The target was the SOUL heme-binding protein from Rhodospira. Its site combined a helical face, several strand residues and neighboring loops, and the binder was a 93-residue minibinder. All structures and binding effects here were computed by a model, so experiments could show something different.

Target sequence: MAGSQILGDRSGTEEPAYTVQARLGEAMEIRRYGERVAVETDMGDGGGRPFMRLYDYITGANTGTRKIAMTVPVAMEPEEGATIAMTTPVEMANKPGQARFIRFMLPADYTIDTAPQPTNPRVRLVALPAQDVAVRRFSGWRSTPSERRNTRILRDRLAHSDWRASGPPVTWVYDPIWTVPFLRRNEIAIPVDRASAANDAADAGAKVSAGQ

Starting binder: QIPLDIYVDKNGIVTIKLGDVTVIFDPNDRKLTKEQKREIRKFIKLAKENVDKDLEIVVYYYGDGDDPKEVPDDSIDEVDLFRLLKYLDALLD

Backbone model:
């Protein structure tokens, strides 16, 4: 399978690197993402609060780690907060009433060990493992019916492929709201595993019994 | 609820209104005037001060027609606010 690495959009905003593992049809493909570091917060308190916590994190509500601090006595003061470039996409669960987290990936040059620590206890750094993801791109206004329709199309296509869903769908949002609708990049993303792994048929995450 | 109104005109110029703050910019023009930067700073500050209140986000898009079209309510959420804030903050640099 030949893959390609896609870099950020016209705005110069970084997105996580991936290779294309398979094409499933028009605007649908399997991508392989490597390990990534994300920052996330729960959405339990509603409104704009979760998003503002992440905004605060990327604009300075964090403490850095530096080598000099590692070479001095344990009670070293944390570095002042760093400004972190925003990446695309922003990820949310797209099921009604099921959004539990909002997250986005940190730039690729951060690791779980080098990313600045959040100062807000509701903000977490998460190491995400390498993962195959089925993706369907769509444009136009992002709405609940549009997300549901595109999720259904992707699931139907997966049912006729060598890949099986291994987690819930999410929506990836790449553009600000002023982008002309026909030019917008919205994606449904579903984590998947290849159904035909020979020695782990009981452990195949995407292998759903055909009778179910 | 505090209204946050966003207008996108047929030339792609964006106008954002929150309280008595008005930000106007062209997303395709990277250079900002001192006045635009000042209003952006005021907007970010005001949005942060009101994060605990429900912001009512309404977006109007002026396509090639005469009348603005309101973007459907279910296509706008707090992700759009987060990206707006970060985008504007990046313009200040």

The binder's second helix lay across target Phe51, Tyr55 and Val90, while its strands met target Ile177 and Trp178. Each step was compared with the parent sequence, meaning the best design up to that point.

The first step was I6V+I76L+E78D. Binder Ile6 had rested on target Ile177, Ile76 had no steady contact, and Glu78 lay against target Gly47 and Phe51. The modelled interface improved, and this became the parent sequence. Val6 kept Ile177, Asp78 kept Phe51, and Leu76 now reached Ile177 too. The added hydrophobic contact may have helped, but no replacement was tested alone.

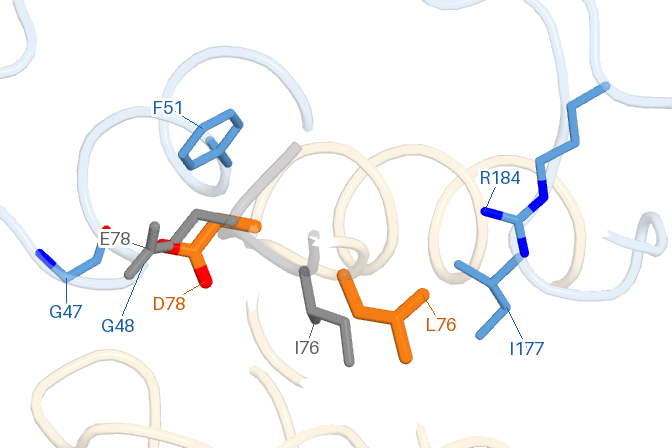
E78D and I76L near target Gly47, Phe51 and Ile177, with old side chains gray, new ones orange and target residues blue. Dashes in these pictures mark polar contacts in a single prediction; some don't hold up in repeat predictions, and the text doesn't count them.

Next came I44L+A47G+Y61R. Binder Ile44 touched target Tyr55, and Ala47 grazed Met52. Tyr61 lay along target residues 178 to 181, hydrogen bonding to Arg184 and the backbone of Ile177 and Thr179. Predicted binding was reduced, and the parent sequence stayed. No reliable pose emerged. Losing the tyrosine's network was a plausible cause, though glycine could also have loosened the first helix.

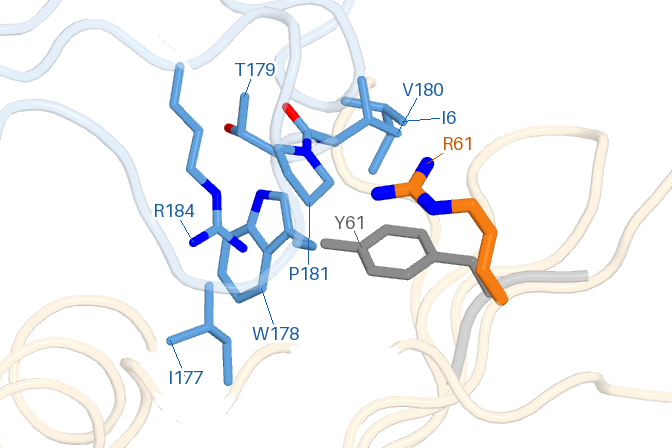
Y61R overlaid on the earlier pose, beside target Ile177, Thr179, Pro181 and Arg184.

D80N+R83Y+L85R altered the binder's second helix. Asp80 formed a salt bridge with target Arg142, Arg83 hydrogen bonded to the backbone of target Val173, and Leu85 covered target Met52 and Tyr55. Predicted affinity fell sharply, and the set was dropped. The model could not place the binder with confidence. A lost charge pair, a rigid ring near the target backbone and a charge on a hydrophobic patch were all possible causes.

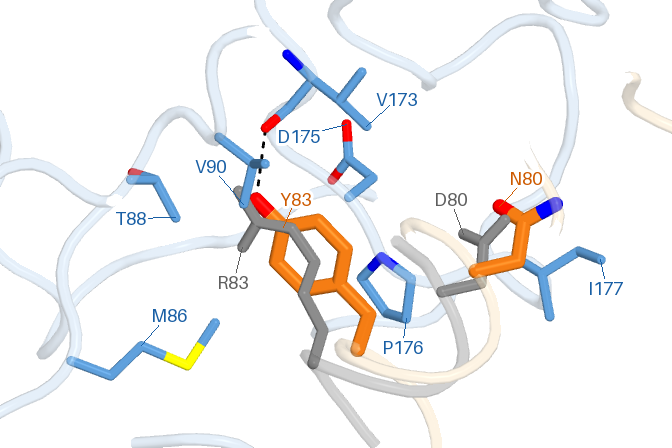
R83Y and D80N near target Val90, Val173, Asp175 and Ile177.

In N28V+K48I+D78N, the outgoing binder residues were Asn28, hydrogen bonded to target Ser4; Lys48, touching target Met52 and paired with Asp56; and Asp78, against target Phe51. The combination was predicted to be strongly deleterious and was discarded. With no trustworthy pose, the cause stayed uncertain, although isoleucine could not have preserved the lysine's salt bridge.

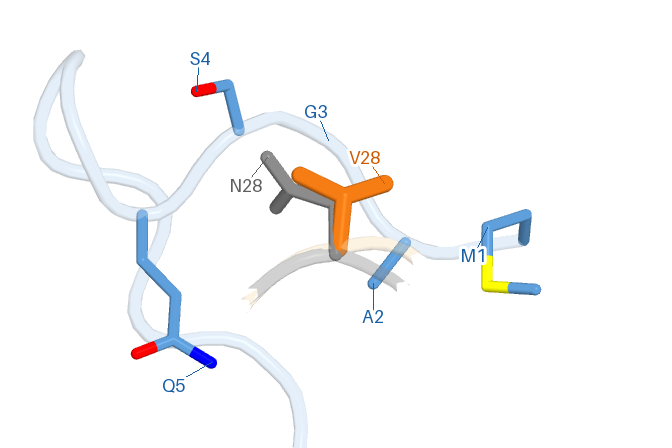
N28V overlaid on the earlier pose, beside target Gly3, Ser4 and Gln5.

D52N+S75L+D77K changed the binder's loops. Asp52 and Asp77 made salt bridges with target Arg49 and Arg142 respectively, and Ser75 sat on target Trp141. The modelled interface deteriorated badly, so the parent sequence stood. The binder had no dependable placement. Removing both acids and putting a lysine near Arg142 probably worked against these basic residues, and the larger leucine may have contributed.

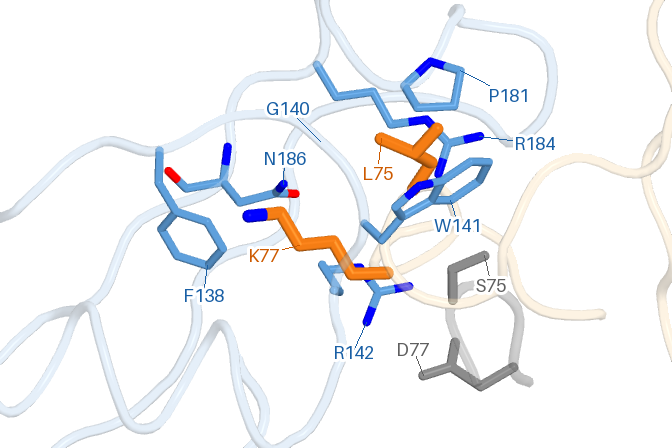
S75L and D77K overlaid on the earlier pose, near target Trp141 and Arg142.

R83Q was tried alone. The binder's arginine lay against target Val90, Tyr174 and Asp175 and hydrogen bonded to the Val173 backbone. Predicted affinity rose, and the replacement was kept. Gln83 stayed on Val90 and bonded to the backbone of Val173, Tyr174 and Asp175, while binder Lys86 gained a bond to the backbone of target Thr87. A shorter amide, able to both donate and accept hydrogen bonds, seemed to suit this exposed main chain.

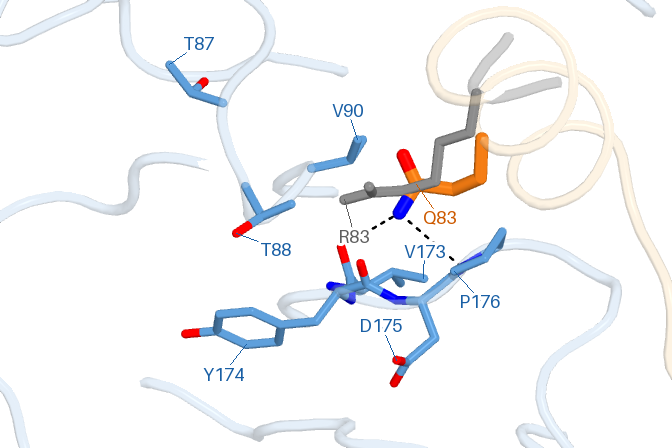
R83Q beside target Val90, Val173, Tyr174 and Asp175.

Y87Q replaced a binder tyrosine that touched target Met86, Asp175, Pro176 and Trp178 and hydrogen bonded to the Tyr174 backbone. This was predicted to be deleterious and was not retained. Glutamine held only Pro176 and Trp178, and binder Gln83 lost its bond to Asp175. The position apparently needed the ring's breadth and the hydroxyl's reach.

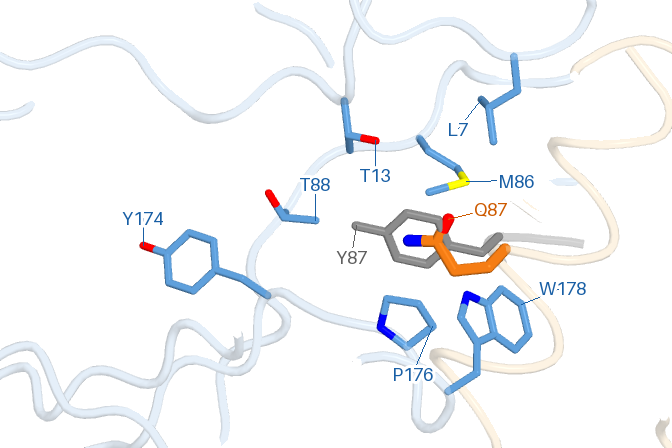
Y87Q among target Met86, Tyr174, Pro176 and Trp178.

The following step, L85E, concerned the binder leucine lying on target Met52 and Tyr55. Predicted binding was greatly reduced, and leucine remained. No convincing pose was found. Burying a carboxylate against methionine and an aromatic ring would cost it hydration with little in return. The earlier set containing L85R was also consistent with this patch disfavoring charge.

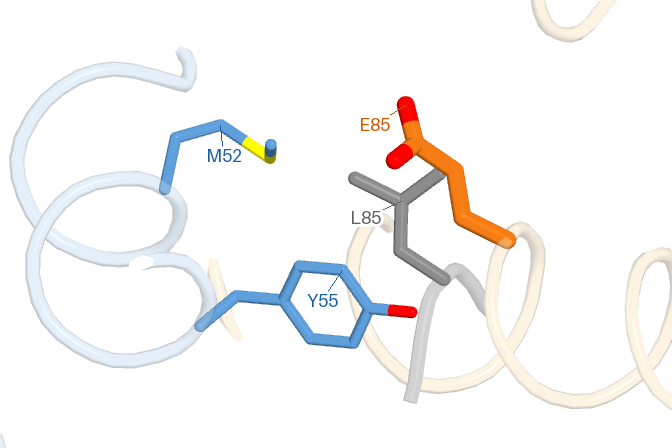
L85E next to target Met52 and Tyr55.

K69Q+F82L paired a binder loop lysine that had no steady contact with a phenylalanine set among target Phe51, Leu54, Tyr55, Val90 and Phe104. The modelled interface improved, and both replacements were carried forward. Gln69 also stayed clear of the target, while Leu82 kept those neighbors except Leu54. Leucine may have fitted the aromatic pocket more easily, but its effect could not be separated from the loss of charge at 69.

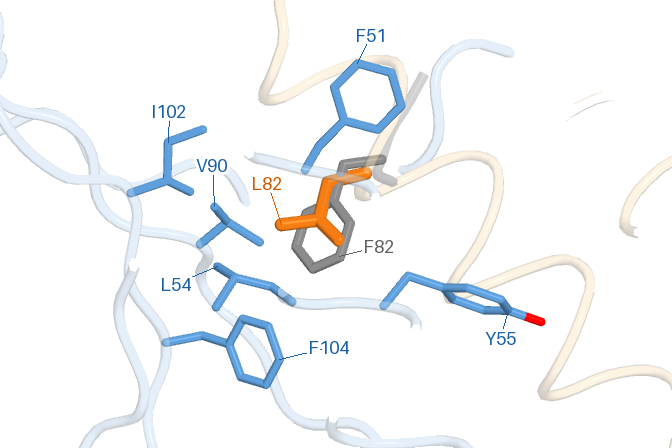
F82L among target Phe51, Leu54, Tyr55, Val90 and Phe104.

V8P acted on the binder's first strand, where valine touched target Trp178. Predicted affinity fell, and valine was kept. Proline still met Trp178 and binder Ile16 joined it, so the contacts did not explain the result. Proline lacks a backbone NH and may have strained the strand.

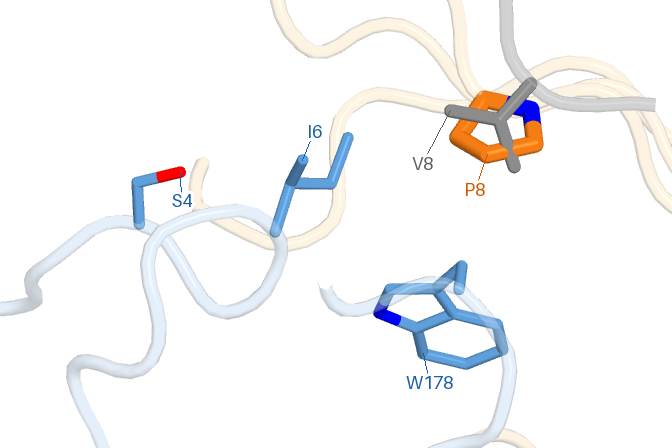
V8P near target Ser4, Ile6 and Trp178.

R30P involved a binder loop arginine with no lasting target contact. The replacement was predicted to be neutral and was not adopted. Proline made no steady contact either. Binder Asn28 let go of target Gly3 and Ser4, suggesting that those contacts mattered little.

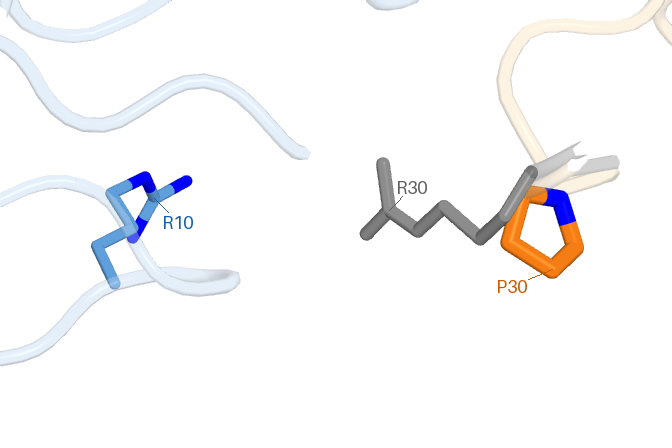
R30P with target Arg10.

Then came P27M+D78T+D89M. Binder Pro27 touched target Gln5 and Trp178, Asp78 lay on Phe51, and Asp89 hydrogen bonded to Tyr55. Predicted binding dropped steeply, leaving the parent sequence in place. The model gave no secure pose. The lost hydrogen bond, a more flexible loop or the missing acid at 78 could each have played a part.

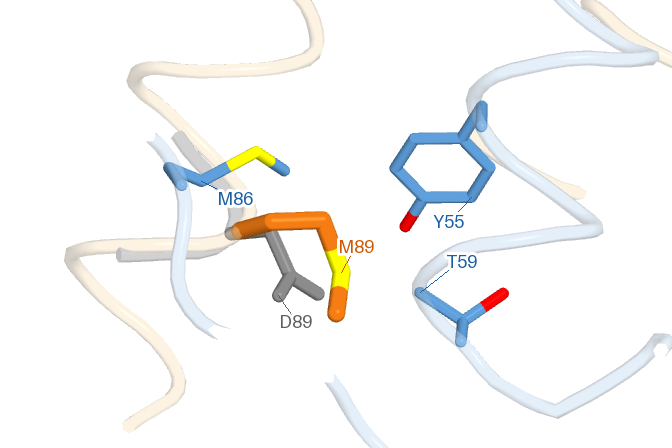
D89M near target Tyr55, Thr59 and Met86.

V79A shortened a binder side chain facing target Val90, Met92 and Val173. It was predicted to be beneficial and entered the parent sequence. Alanine kept the same neighbors, binder Ile16 gained Trp178, and Asp78 in this design reached target Met43 and formed a salt bridge with Arg49. The smaller residue may have let the helix seat better, and alanine also favors helices more than valine does.

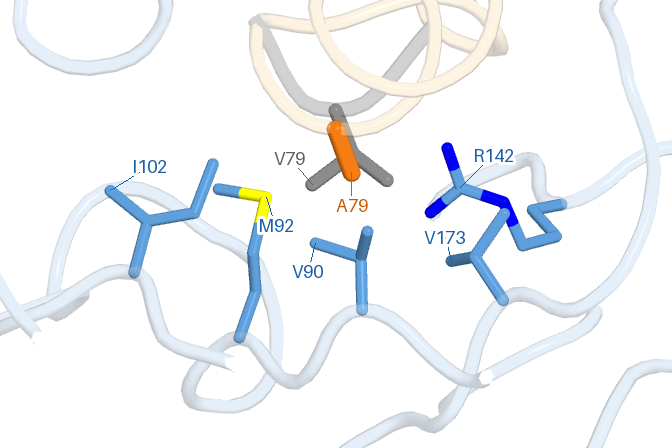
V79A facing target Val90, Met92 and Val173.

N11V+R30D+D78Y combined two binder loop positions lacking steady contacts with that aspartate, which touched target Met43 and Phe51 and paired with Arg49. The modelled interface deteriorated, and the set was rejected. Val11 and Asp30 remained away from the target. Tyr78 lay on Gly47, Gly48 and Phe51 without the salt bridge, a likely cost, although the loop replacements could not be excluded.

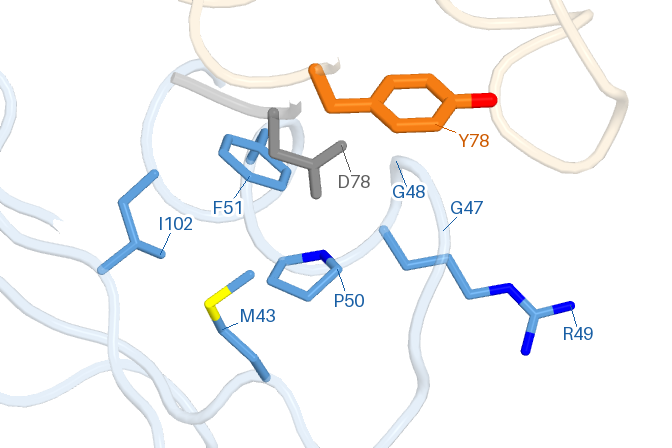
D78Y near target Met43, Gly47, Gly48, Arg49 and Phe51.

I44L returned on its own, at the binder isoleucine touching target Tyr55. Predicted binding was essentially unchanged, so isoleucine stayed. Leucine only brushed Tyr55, implying that this contact was minor. It also suggested that the earlier loss with I44L+A47G+Y61R came from the other replacements, though the parent sequence had since changed.

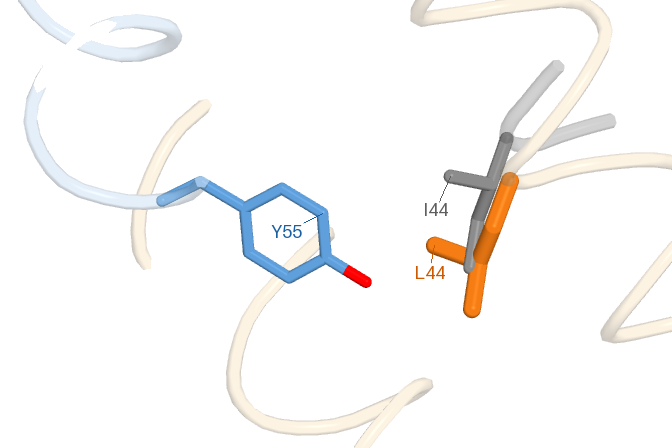
I44L beside target Tyr55.

In N28T+A79V+A90M, binder Asn28 had no steady partner, Ala79 faced target Val90, Met92 and Val173, and Ala90 touched target Met86. Predicted affinity fell, and none of these was kept. Thr28 found no partner, Met90 stayed on Met86, and Val79 added Ile102, while binder Asp78 lost Met43 and Leu85 lost Phe51. This agreed with the preference for alanine at 79, without isolating it.

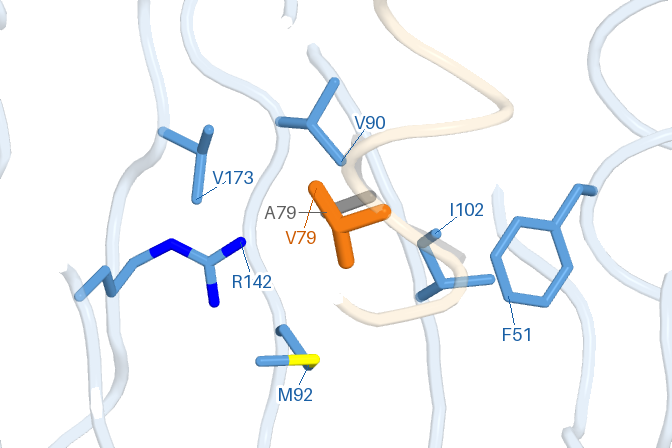
A79V among target Val90, Met92, Ile102 and Val173.

L81N replaced the binder leucine resting on target Phe51. The modelled interface deteriorated severely, and the replacement was set aside. Asparagine left Phe51 and only skimmed Ile177. Despite some new contacts nearby, binder Asp78 lost Met43 and Phe51, and Val6 lost Ile177. Leucine probably both covered the phenylalanine and held the helix in position, which a small polar residue could not do.

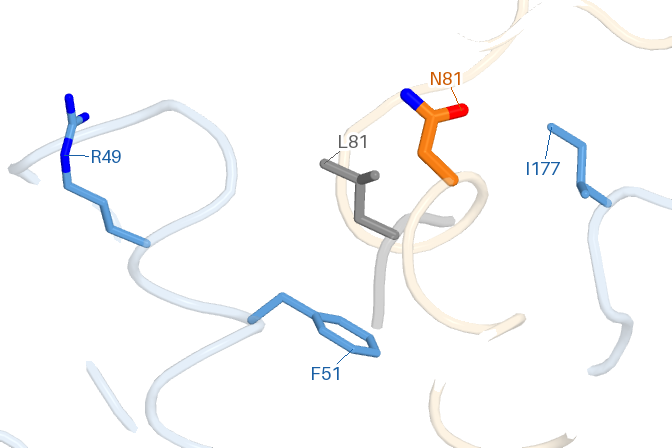
L81N near target Arg49, Phe51 and Ile177.

The best design overall was the one reached with V79A, carrying I6V+K69Q+I76L+E78D+V79A+F82L+R83Q. Its predicted binding was greatly improved over the start, and its interface was modelled with confidence.

Final binder: QIPLDVYVDKNGIVTIKLGDVTVIFDPNDRKLTKEQKREIRKFIKLAKENVDKDLEIVVYYYGDGDDPQEVPDDSLDDADLLQLLKYLDALLD

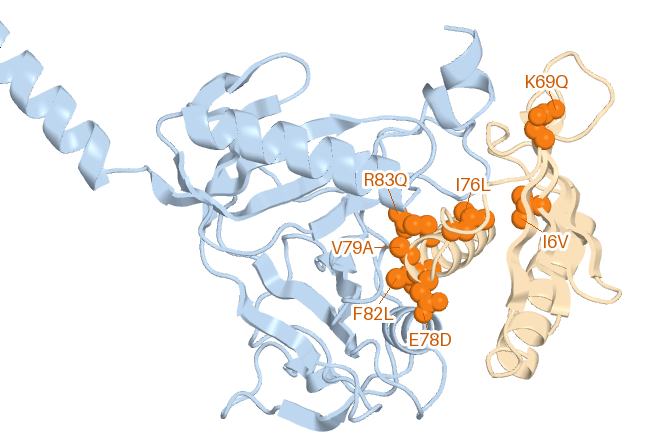
The whole final complex, with the target pale blue, the binder pale orange and side chains that differ from the start as orange spheres.

Taken together, the predictions favored a hydrophobic helix face against target Phe51, Met52, Tyr55 and Phe104, with leucines at binder positions 81, 82 and 85. Single replacements supported 81 and 85 most directly. They also favored a small alanine at 79 against target Val90, Met92 and Val173, glutamine at 83 to bond with the target backbone, and tyrosine at 87 beside target Pro176 and Trp178. Nonpolar binder residues, including Val6, Val8, Leu76 and Leu84, surrounded target Ile177 and Trp178.

On weaker evidence from combined replacements, the predictions favored keeping binder Tyr61 along the target's Thr179 to Pro181 loop and preserving the polar pairs. These were binder Asp77 and Asp80 with target Arg142, Asp78 with Arg49, Lys48 with Asp56, and Asp89 with Tyr55. The changes to avoid were polar or charged side chains at 81 and 85, extra bulk at 79, loss of the ring at 87, proline at 8 and, more tentatively, removal of the acids facing the target's arginines.